# Side-chain changes in a nanobody against a DUF4265 domain-containing protein

The target is a DUF4265 domain-containing protein.

Target sequence: MTALQVIELFAGTSPDGEPVVERLQVRVNEDDSCQLVRSPAFIKGIASGDTIKVNTEKQEFELVKRSGNLAIRVFCRGDSAAVSDRLTPQLEKLGGELDLESPRLLVYSIHVSCGFATIEKILDSVCDGANSVWYYGNVYDPQDGQTPLNWWQDILKPE

Starting nanobody, numbered sequentially like the target rather than by an antibody scheme: QVQLQESGGGLVQPGGSLRLSCAASGFTFGYVGDSWVRQAPGEGREWVSSINIGRGKTYYADSVKGRFTIARDNVKNTLYLLMDSLKSDDTAVYYCARLVPDIYSGADDYWGQGTQVTVSS

Co-folded model of the target and the binder:
């Protein structure tokens, strides 16, 4: 039986120069690799269900296997509940899950097989730029934020 | 510390054009400007435009759609607002802002000092 554990991964440095970590729930496999239970709110490049190897001393990780989930972050200028009421049912209808709900942030996971166009139409219908915006957490290169990683091409193609 | 600095404002006649620029310093991770917000005298702040960097999706208030264009120059790390067909209603102080939180910003937004745009005949 795989037990849930909490790991801490380096997520950045605050403006004050303090290191910031994000606490993530994982299931630890027999080979000590970890499977993410939820998509991170801030750490980029990984999503719910992905398998990583963790260096706990450095608070770093190495991606081992992708689940196929997209990580979606919705930032709200006001109360996230109003955005969640409109967005969560639509994403859940497609098999998406709400991984995190906080006052100004929603994080969703949804499998890439649902299609980028379908997912983006739903998100764009709710997120208007004025009151909320959304971003992928694991579609673009974490270093530049703009270059597509294209990992879904292998998952979506027949063998 | 994060510093957003707008430039390019000024006095322009109706129908005229201006290009606003926003440069950022002090950040070591990602870009910092993603939105333009304006404030006319005696009024609250009005969101104007935002850009999603990765997807390139742009968003505009109805009052400026078709007239304003938001863009980002990745080489210069600079956010732009190209304003065409300016009207007197566009007179305001225009602020560059980072309104998408990340691990650094937490709950706080970052704002520039603003640049005045005046549309008058």
């Amino acid at each position: 039986m795989t037990a849930l554990q909490v790991i801490e991964l380096f997520a950045g440095t605050s403006p004050d120069g303090e290191p910031v970590v994000e606490r993530l729930q994982v299931r630890v496999n027999e080979d000590d690799s970890c499977q993410l239970v939820r998509s991170p709110a801030f750490i980029k490049g990984i999503a719910s269900g992905d398998t990583i190897k963790v260096n706990t001393e450095k608070q770093e990780f190495e991606l081992v296997k992708r689940s196929g989930n997209l990580a979606i972050r919705v930032f709200c200028r006001g109360d996230s509940a109003a955005v969640s009421d409109r967005l969560t049912p639509q994403l859940e209808k497609l098999g998406g899950e709400l991984d995190l709900e906080s006052p100004r942030l929603l994080v969703y996971s949804i499998h890439v097989s649902c299609g980028f166009a379908t997912i983006e139409k739903i998100l764009d219908s709710v997120c208007d730029g004025a009151n909320s915006v959304w971003y992928y957490g694991n579609v673009y290169d974490p270093q530049d934020g703009q270059t597509p990683l294209n990992w879904w091409q292998d998952i979506l193609k027949p063998e | 510390q994060v510093q957003l600095q707008e430039s390019g404002g000024g006095l322009v006649q109706p129908g005229g054009s201006l290009r606003l620029s926003c440069a950022a310093s002090g950040f070591t991770f990602g870009y910092v400007g993603d939105s333009w917000v304006r404030q006319a005298p005696g009024e609250g702040r009005e969101w104007v435009s935002s850009i999603n960097i990765g997807r390139g999706k742009t968003y505009y208030a109805d009052s400026v759609k078709g007239r304003f264009t938001i863009a980002r120059d990745n080489v210069k790390n600079t956010l732009y607002l190209l304003m065409d067909s300016l009207k007197s209603d566009d007179t305001a102080v225009y602020y560059c802002a980072r309104l998408v939180p990340d691990i650094y910003s937490g709950a706080d937004d970052y704002w520039g000092q603003g640049t005045q745009v005046t549309v008058s005949s």

All structures, and all judgements of whether binding rises, falls or holds, are computed rather than measured.

## Step 1. N52K

The binder receives N52K in CDR2, and the predicted outcome for binding is a decline. A compact, neutral amide gives way to a long, positively charged side chain. Neither version can be placed reliably on the target, so contacts cannot explain the loss. The starting design remains the incumbent, the best design so far.

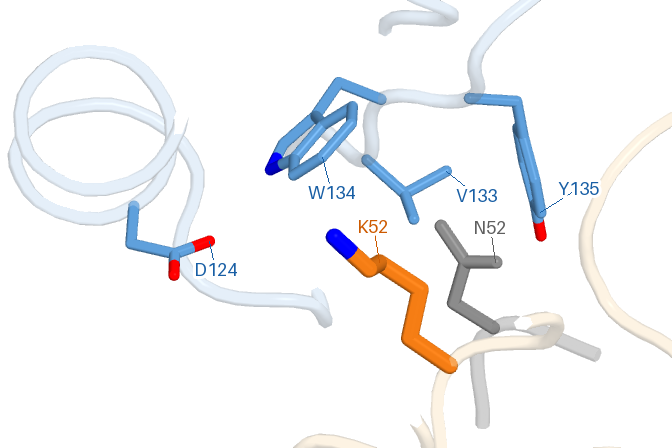
N52K near target D124, V133, W134 and Y135, with the old side chain gray, the new one orange and target residues blue. The close-ups each come from a single predicted structure, whose polar contacts are dashed; the description keeps to bonds found in a majority of the models.

## Step 2. K57Y

The consequence of K57Y, also in CDR2, is weaker predicted binding. The change trades a positive charge for an aromatic ring, but the binder's position stays uncertain and no particular interaction can be blamed. K57 is retained.

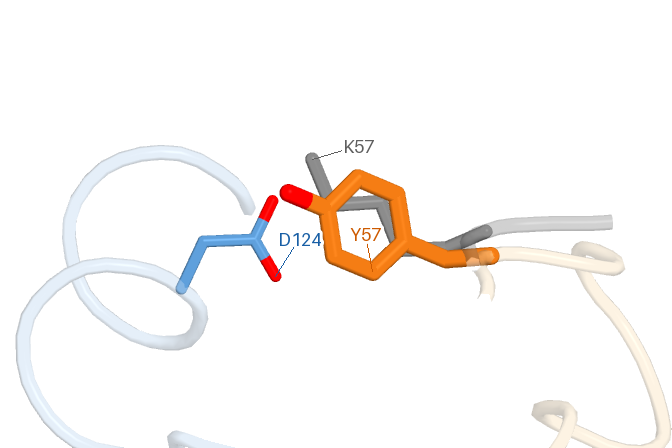
K57Y beside target D124.

## Step 3. Y31F and Y59R

Together, Y31F in CDR1 and Y59R in CDR2 are predicted to hurt binding. One removes a hydroxyl, and the other replaces a ring with a flexible cation. There is still no dependable model of the complex, and their effects cannot be separated. Both are dropped.

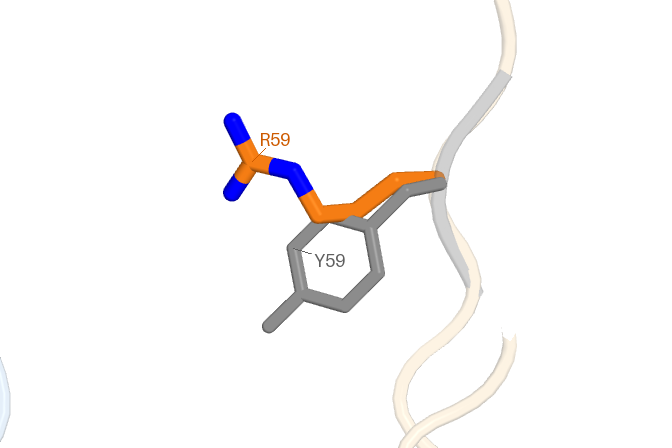
Y59R, with the old binder superimposed on the new pose.

## Step 4. F29W

F29W is introduced in CDR1, and the computed outcome is an improvement in binding. The binder now adopts a well-defined pose. W29 lies against the target stretch from G12 to P15, as well as V20 and F42, and forms a main-chain hydrogen bond with target T13. The larger indole plausibly supplies enough surface to settle the binder, although the old phenylalanine has no reliable contacts for comparison. This design becomes the incumbent.

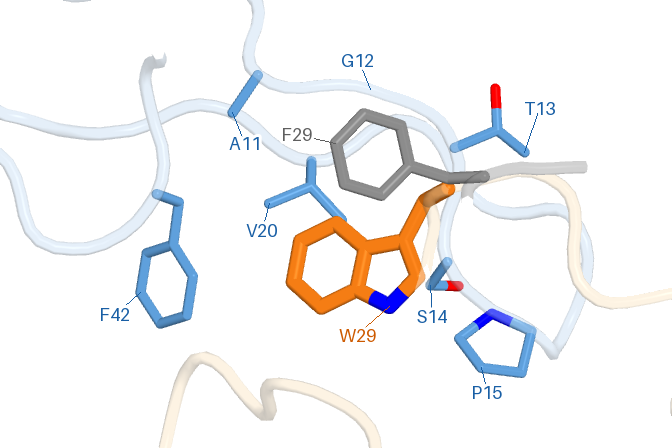
F29W among target T13, P15, V20 and F42, with the old binder superimposed on the new pose.

## Step 5. S105D and A107F

Combining S105D and A107F in CDR3 leaves predicted binding about the same. Binder S105 and A107 both hydrogen-bond through their backbones to target R104, and neither bond survives. D105 only grazes target P103 and R104, while F107 extends alanine's contact with target F75 to C76 and R77. Elsewhere, binder S35 loses a hydrogen bond to R77 and binder L99 leaves F75. Gains and losses may cancel, and the incumbent stands.

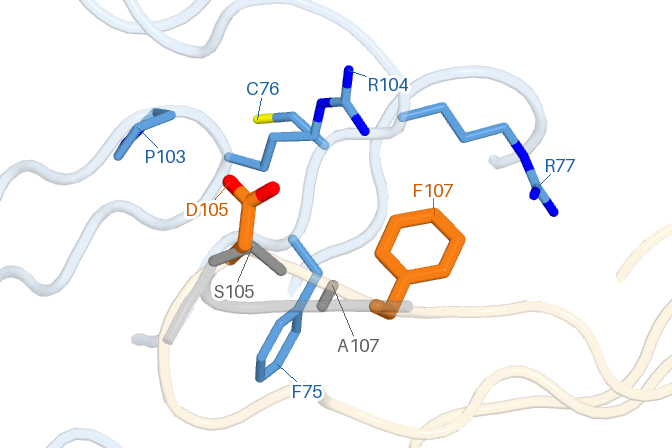
S105D and A107F with target F75, C76, R77, P103 and R104.

## Step 6. D102W

The D102W change in CDR3 is neutral for modelled binding. The aspartate makes only marginal contact with target F42, whereas tryptophan rests on target S14 and P15. However, binder W29 loses contact with target V20, and binder S105 loses its bond to target R104. The new packing seems to come at the expense of existing interactions, and it is not kept.

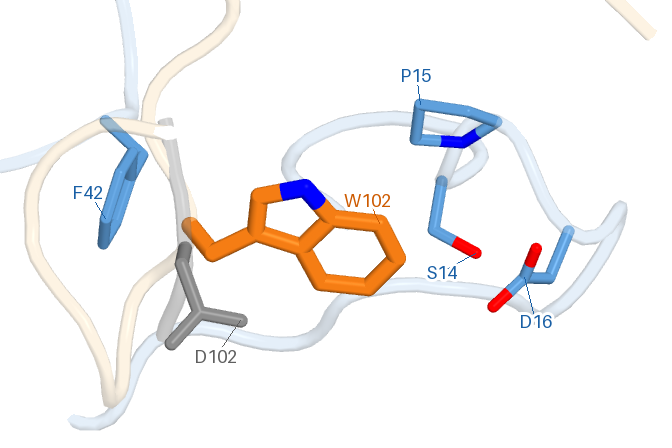
D102W near target S14, P15, D16 and F42.

## Step 7. I53V

I53V shortens a CDR2 side chain, with no appreciable change in predicted binding. Isoleucine brushes target Y135, while the valine variant hydrogen-bonds to that residue through its backbone. This bond brings no evident net benefit, so I53 stays.

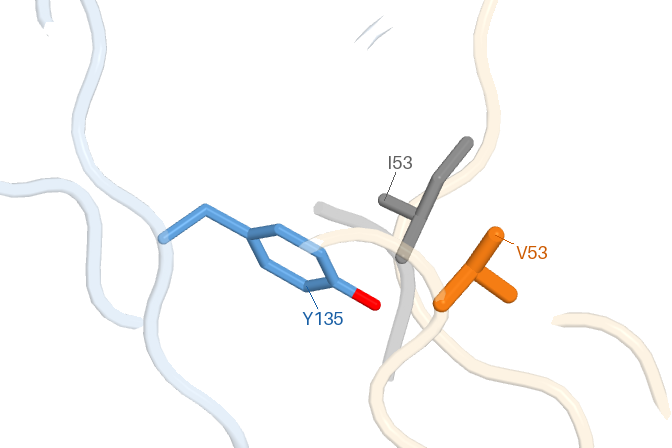
I53V beside target Y135.

## Step 8. S105T and D108L

The consequence of S105T with D108L, both in CDR3, is stronger predicted binding. T105 keeps serine's main-chain bond with target R104 and adds a backbone hydrogen bond to target S102. D108 lies at the edge of R104, whereas L108 has no persistent target partner. Binder R55 also loses contact with target Y140.

The branched threonine may steady the loop, or removing the aspartate may alter its shape or electrostatics, but neither change is tested alone. Both join W29 in the incumbent.

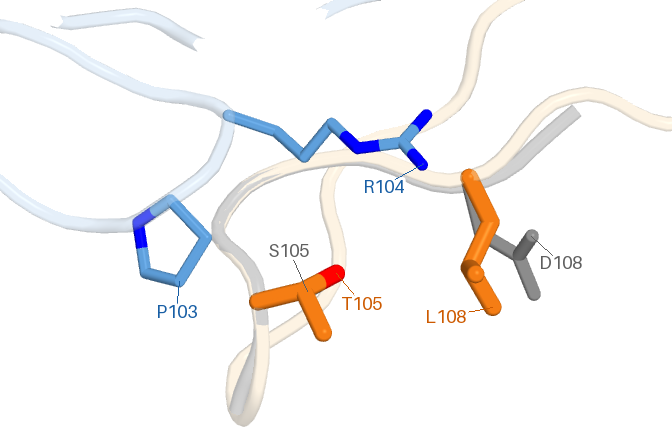
S105T and D108L near target P103 and R104.

## Step 9. D109Y

The D109Y change in CDR3 is expected to hurt binding. Aspartate forms a salt bridge with target R77; tyrosine still lies against the arginine but cannot complement its charge. Binder T105 also loses its bond to target S102, although binder R55 regains target Y140. The missing charge pair is the likeliest cause, and D109 is retained.

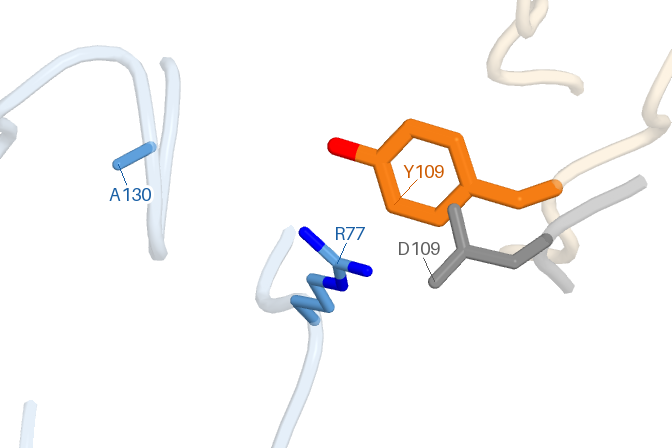
D109Y with target R77 and A130.

## Step 10. I53F and K57D

I53F and K57D are made together in CDR2, and the predicted outcome is a steep decline in binding. In the incumbent, I53 lightly touches target Y135 and K57 rests against target D124. The variant has no reliable placement at all. An acid beside D124 could be repelled, and the phenyl ring could be hard to accommodate, but the pair cannot distinguish these explanations. Both are discarded.

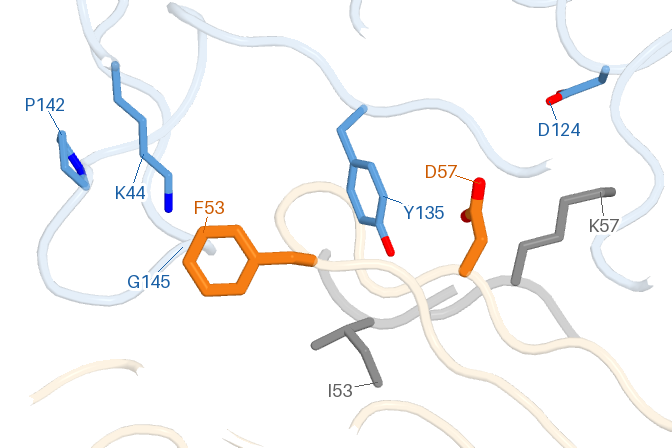
I53F and K57D with target K44, D124, Y135, P142 and G145.

## Step 11. A107G

A107G in CDR3 results in greatly strengthened predicted binding. Alanine by now makes only glancing contact with target F75, C76 and R104, and glycine merely skims F75. The larger difference is a shift of the whole pose. Binder I53 comes against target Q146, and binder R55 against target Y136 and Y140. Meanwhile, binder V2 leaves target P15, and W29 leaves target T13 and V20.

Glycine permits backbone conformations that other residues disfavor, so it may let CDR3 relax and CDR2 seat more fully. The variant becomes the incumbent.

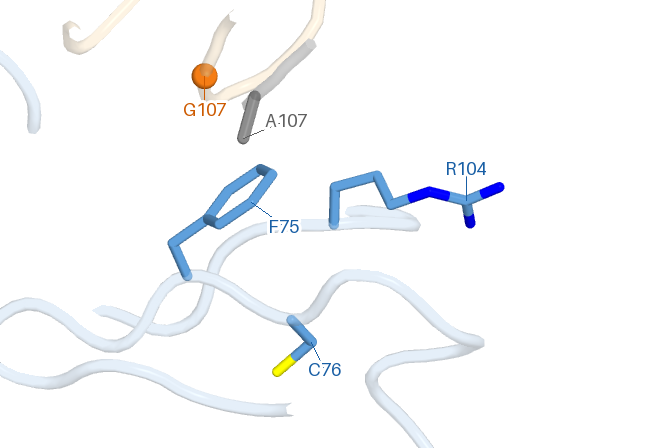
A107G near target F75, C76 and R104.

## Step 12. G107F

The G107F change hurts computed binding. Phenylalanine turns a faint contact with target F75 into full packing, binder I103 gains target A11, and binder Y104 gains target S14 and P15. These additions do not explain the decline. Since glycine outperforms both small alanine and large phenylalanine, backbone freedom may matter more here than side-chain size. G107 stays.

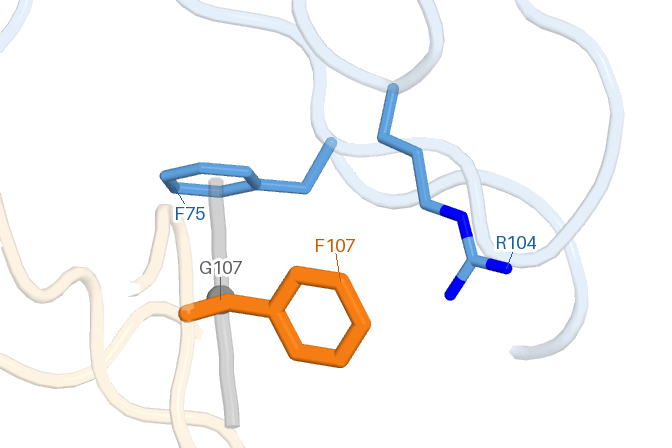
G107F beside target F75 and R104.

## Step 13. Y59R

Y59R is now made on its own, and the modelled outcome is a large decline in binding. Tyrosine hydrogen-bonds to target D124 and lies across the target loop at D128 and G129. Arginine gives up that packing, instead forming a salt bridge with D124 and hydrogen bonds to the backbone of target D124 and C127.

Binder S35, V37 and W47 gain contacts along the same loop, but binder R55 loses its own salt bridge with D124. Binder S50 and I53 also part from target G129 and Q146, respectively. The new arginine may compete with R55 and disturb the surrounding interactions. The incumbent is unchanged.

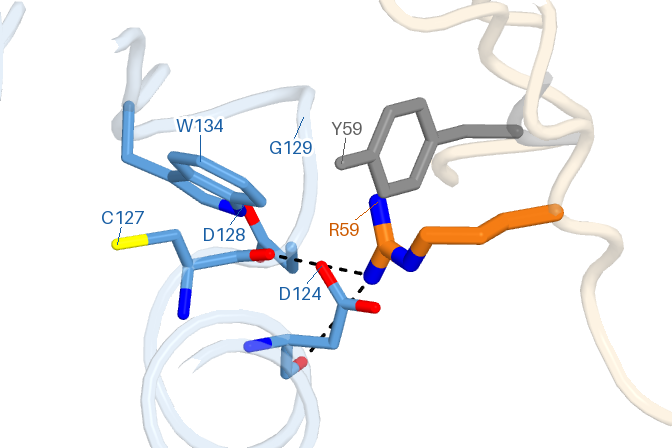
Y59R among target D124, C127, D128, G129 and W134.

## Step 14. P101G

The consequence of P101G in CDR3 is much weaker predicted binding. Proline sits against the rings of target F42 and Y135, whereas glycine makes only slight contact with target F42, F75 and L105. The pose moves, separating binder R55 from target Y136 and binder L99 from target V133. Proline probably provides both a nonpolar surface and a useful backbone constraint, so the benefit of glycine at 107 does not generalize across the loop. P101 is kept.

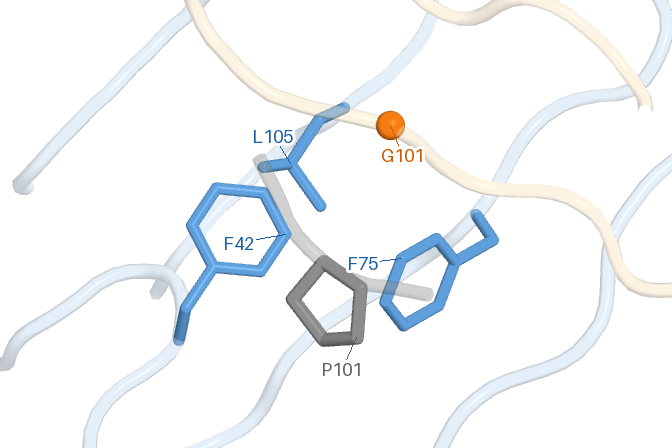
P101G near target F42, F75 and L105, with the old binder superimposed on the new pose.

## Step 15. K57R

The K57R change is predicted to hurt binding severely. Lysine only grazes target D124, yet with arginine the complex can no longer be modelled with confidence. Charge is conserved, and so slight a contact does not account for the loss. K57 remains.

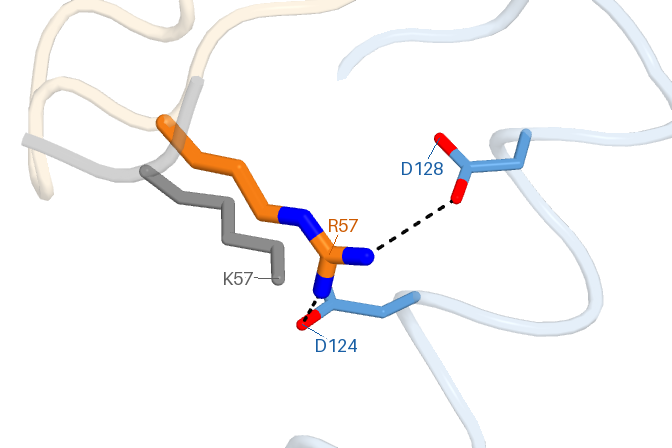
K57R near target D124 and D128.

## Step 16. Y59W

The binder receives Y59W, and the expected outcome for binding is a decline. Tryptophan preserves the packing against target D128 and G129 but lacks tyrosine's hydrogen bond to D124, and binder R55 loses target Y136. The penalty is smaller than for arginine, suggesting that an aromatic ring meets part of this site's needs and the hydroxyl adds to it. Y59 is retained.

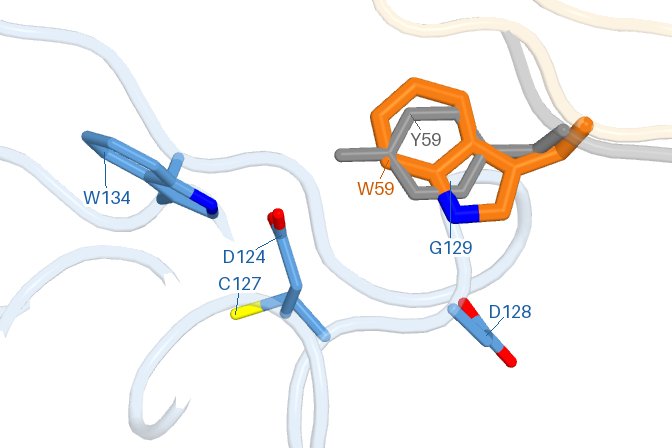
Y59W among target D124, C127, D128, G129 and W134.

## The resulting design and what the target favors

The best design is that of step 11, which carries F29W, S105T, A107G and D108L. It has a confidently modelled interface and is predicted to bind far better than the start.

Final sequence: QVQLQESGGGLVQPGGSLRLSCAASGFTWGYVGDSWVRQAPGEGREWVSSINIGRGKTYYADSVKGRFTIARDNVKNTLYLLMDSLKSDDTAVYYCARLVPDIYTGGLDYWGQGTQVTVSS

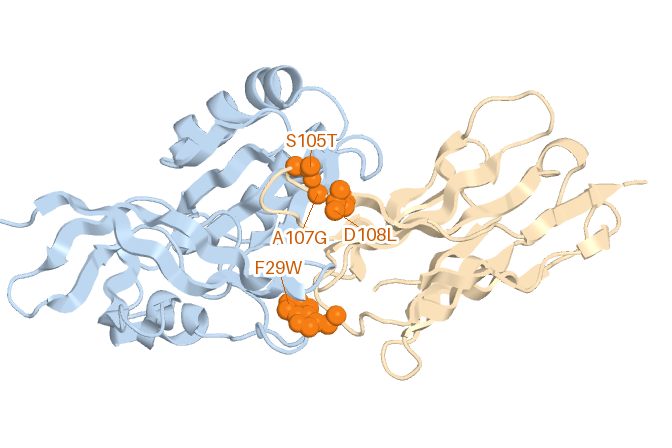
The final complex, with the target pale blue, the binder pale orange and side chains that differ from the start as orange spheres.

In CDR3, the predictions favor nonpolar side chains against the target's exposed hydrophobic residues. Binder L99 meets target F75 and V133, P101 meets F42 and Y135, I103 meets V20, E22 and F42, and Y110 meets P15. Direct comparisons support proline at 101, glycine at 107 and an acid at 109 opposite target R77. Binder T105 and L108 are supported only as a pair.

In CDR1, they favor tryptophan at 29, which ends up against target P142 and Q143, away from its first partners. In CDR2, binder R55 pairs with target D124 and lies along W134, Y136 and Y140, while binder Y59 offers both a ring and a hydroxyl. Binder S50 and N52 supply small polar groups that bond to the target backbone at G129 and W134. The framework also takes part, with binder W47 against target G129 and A130, and binder N74 joining I53 at target Q146.

The predictions argue against replacing binder P101, G107, D109 or Y59, and against lysine at 52. They also favor leaving K57 alone, since even arginine is poorly tolerated there. Added bulk or contact is not enough by itself, particularly when it displaces interactions elsewhere.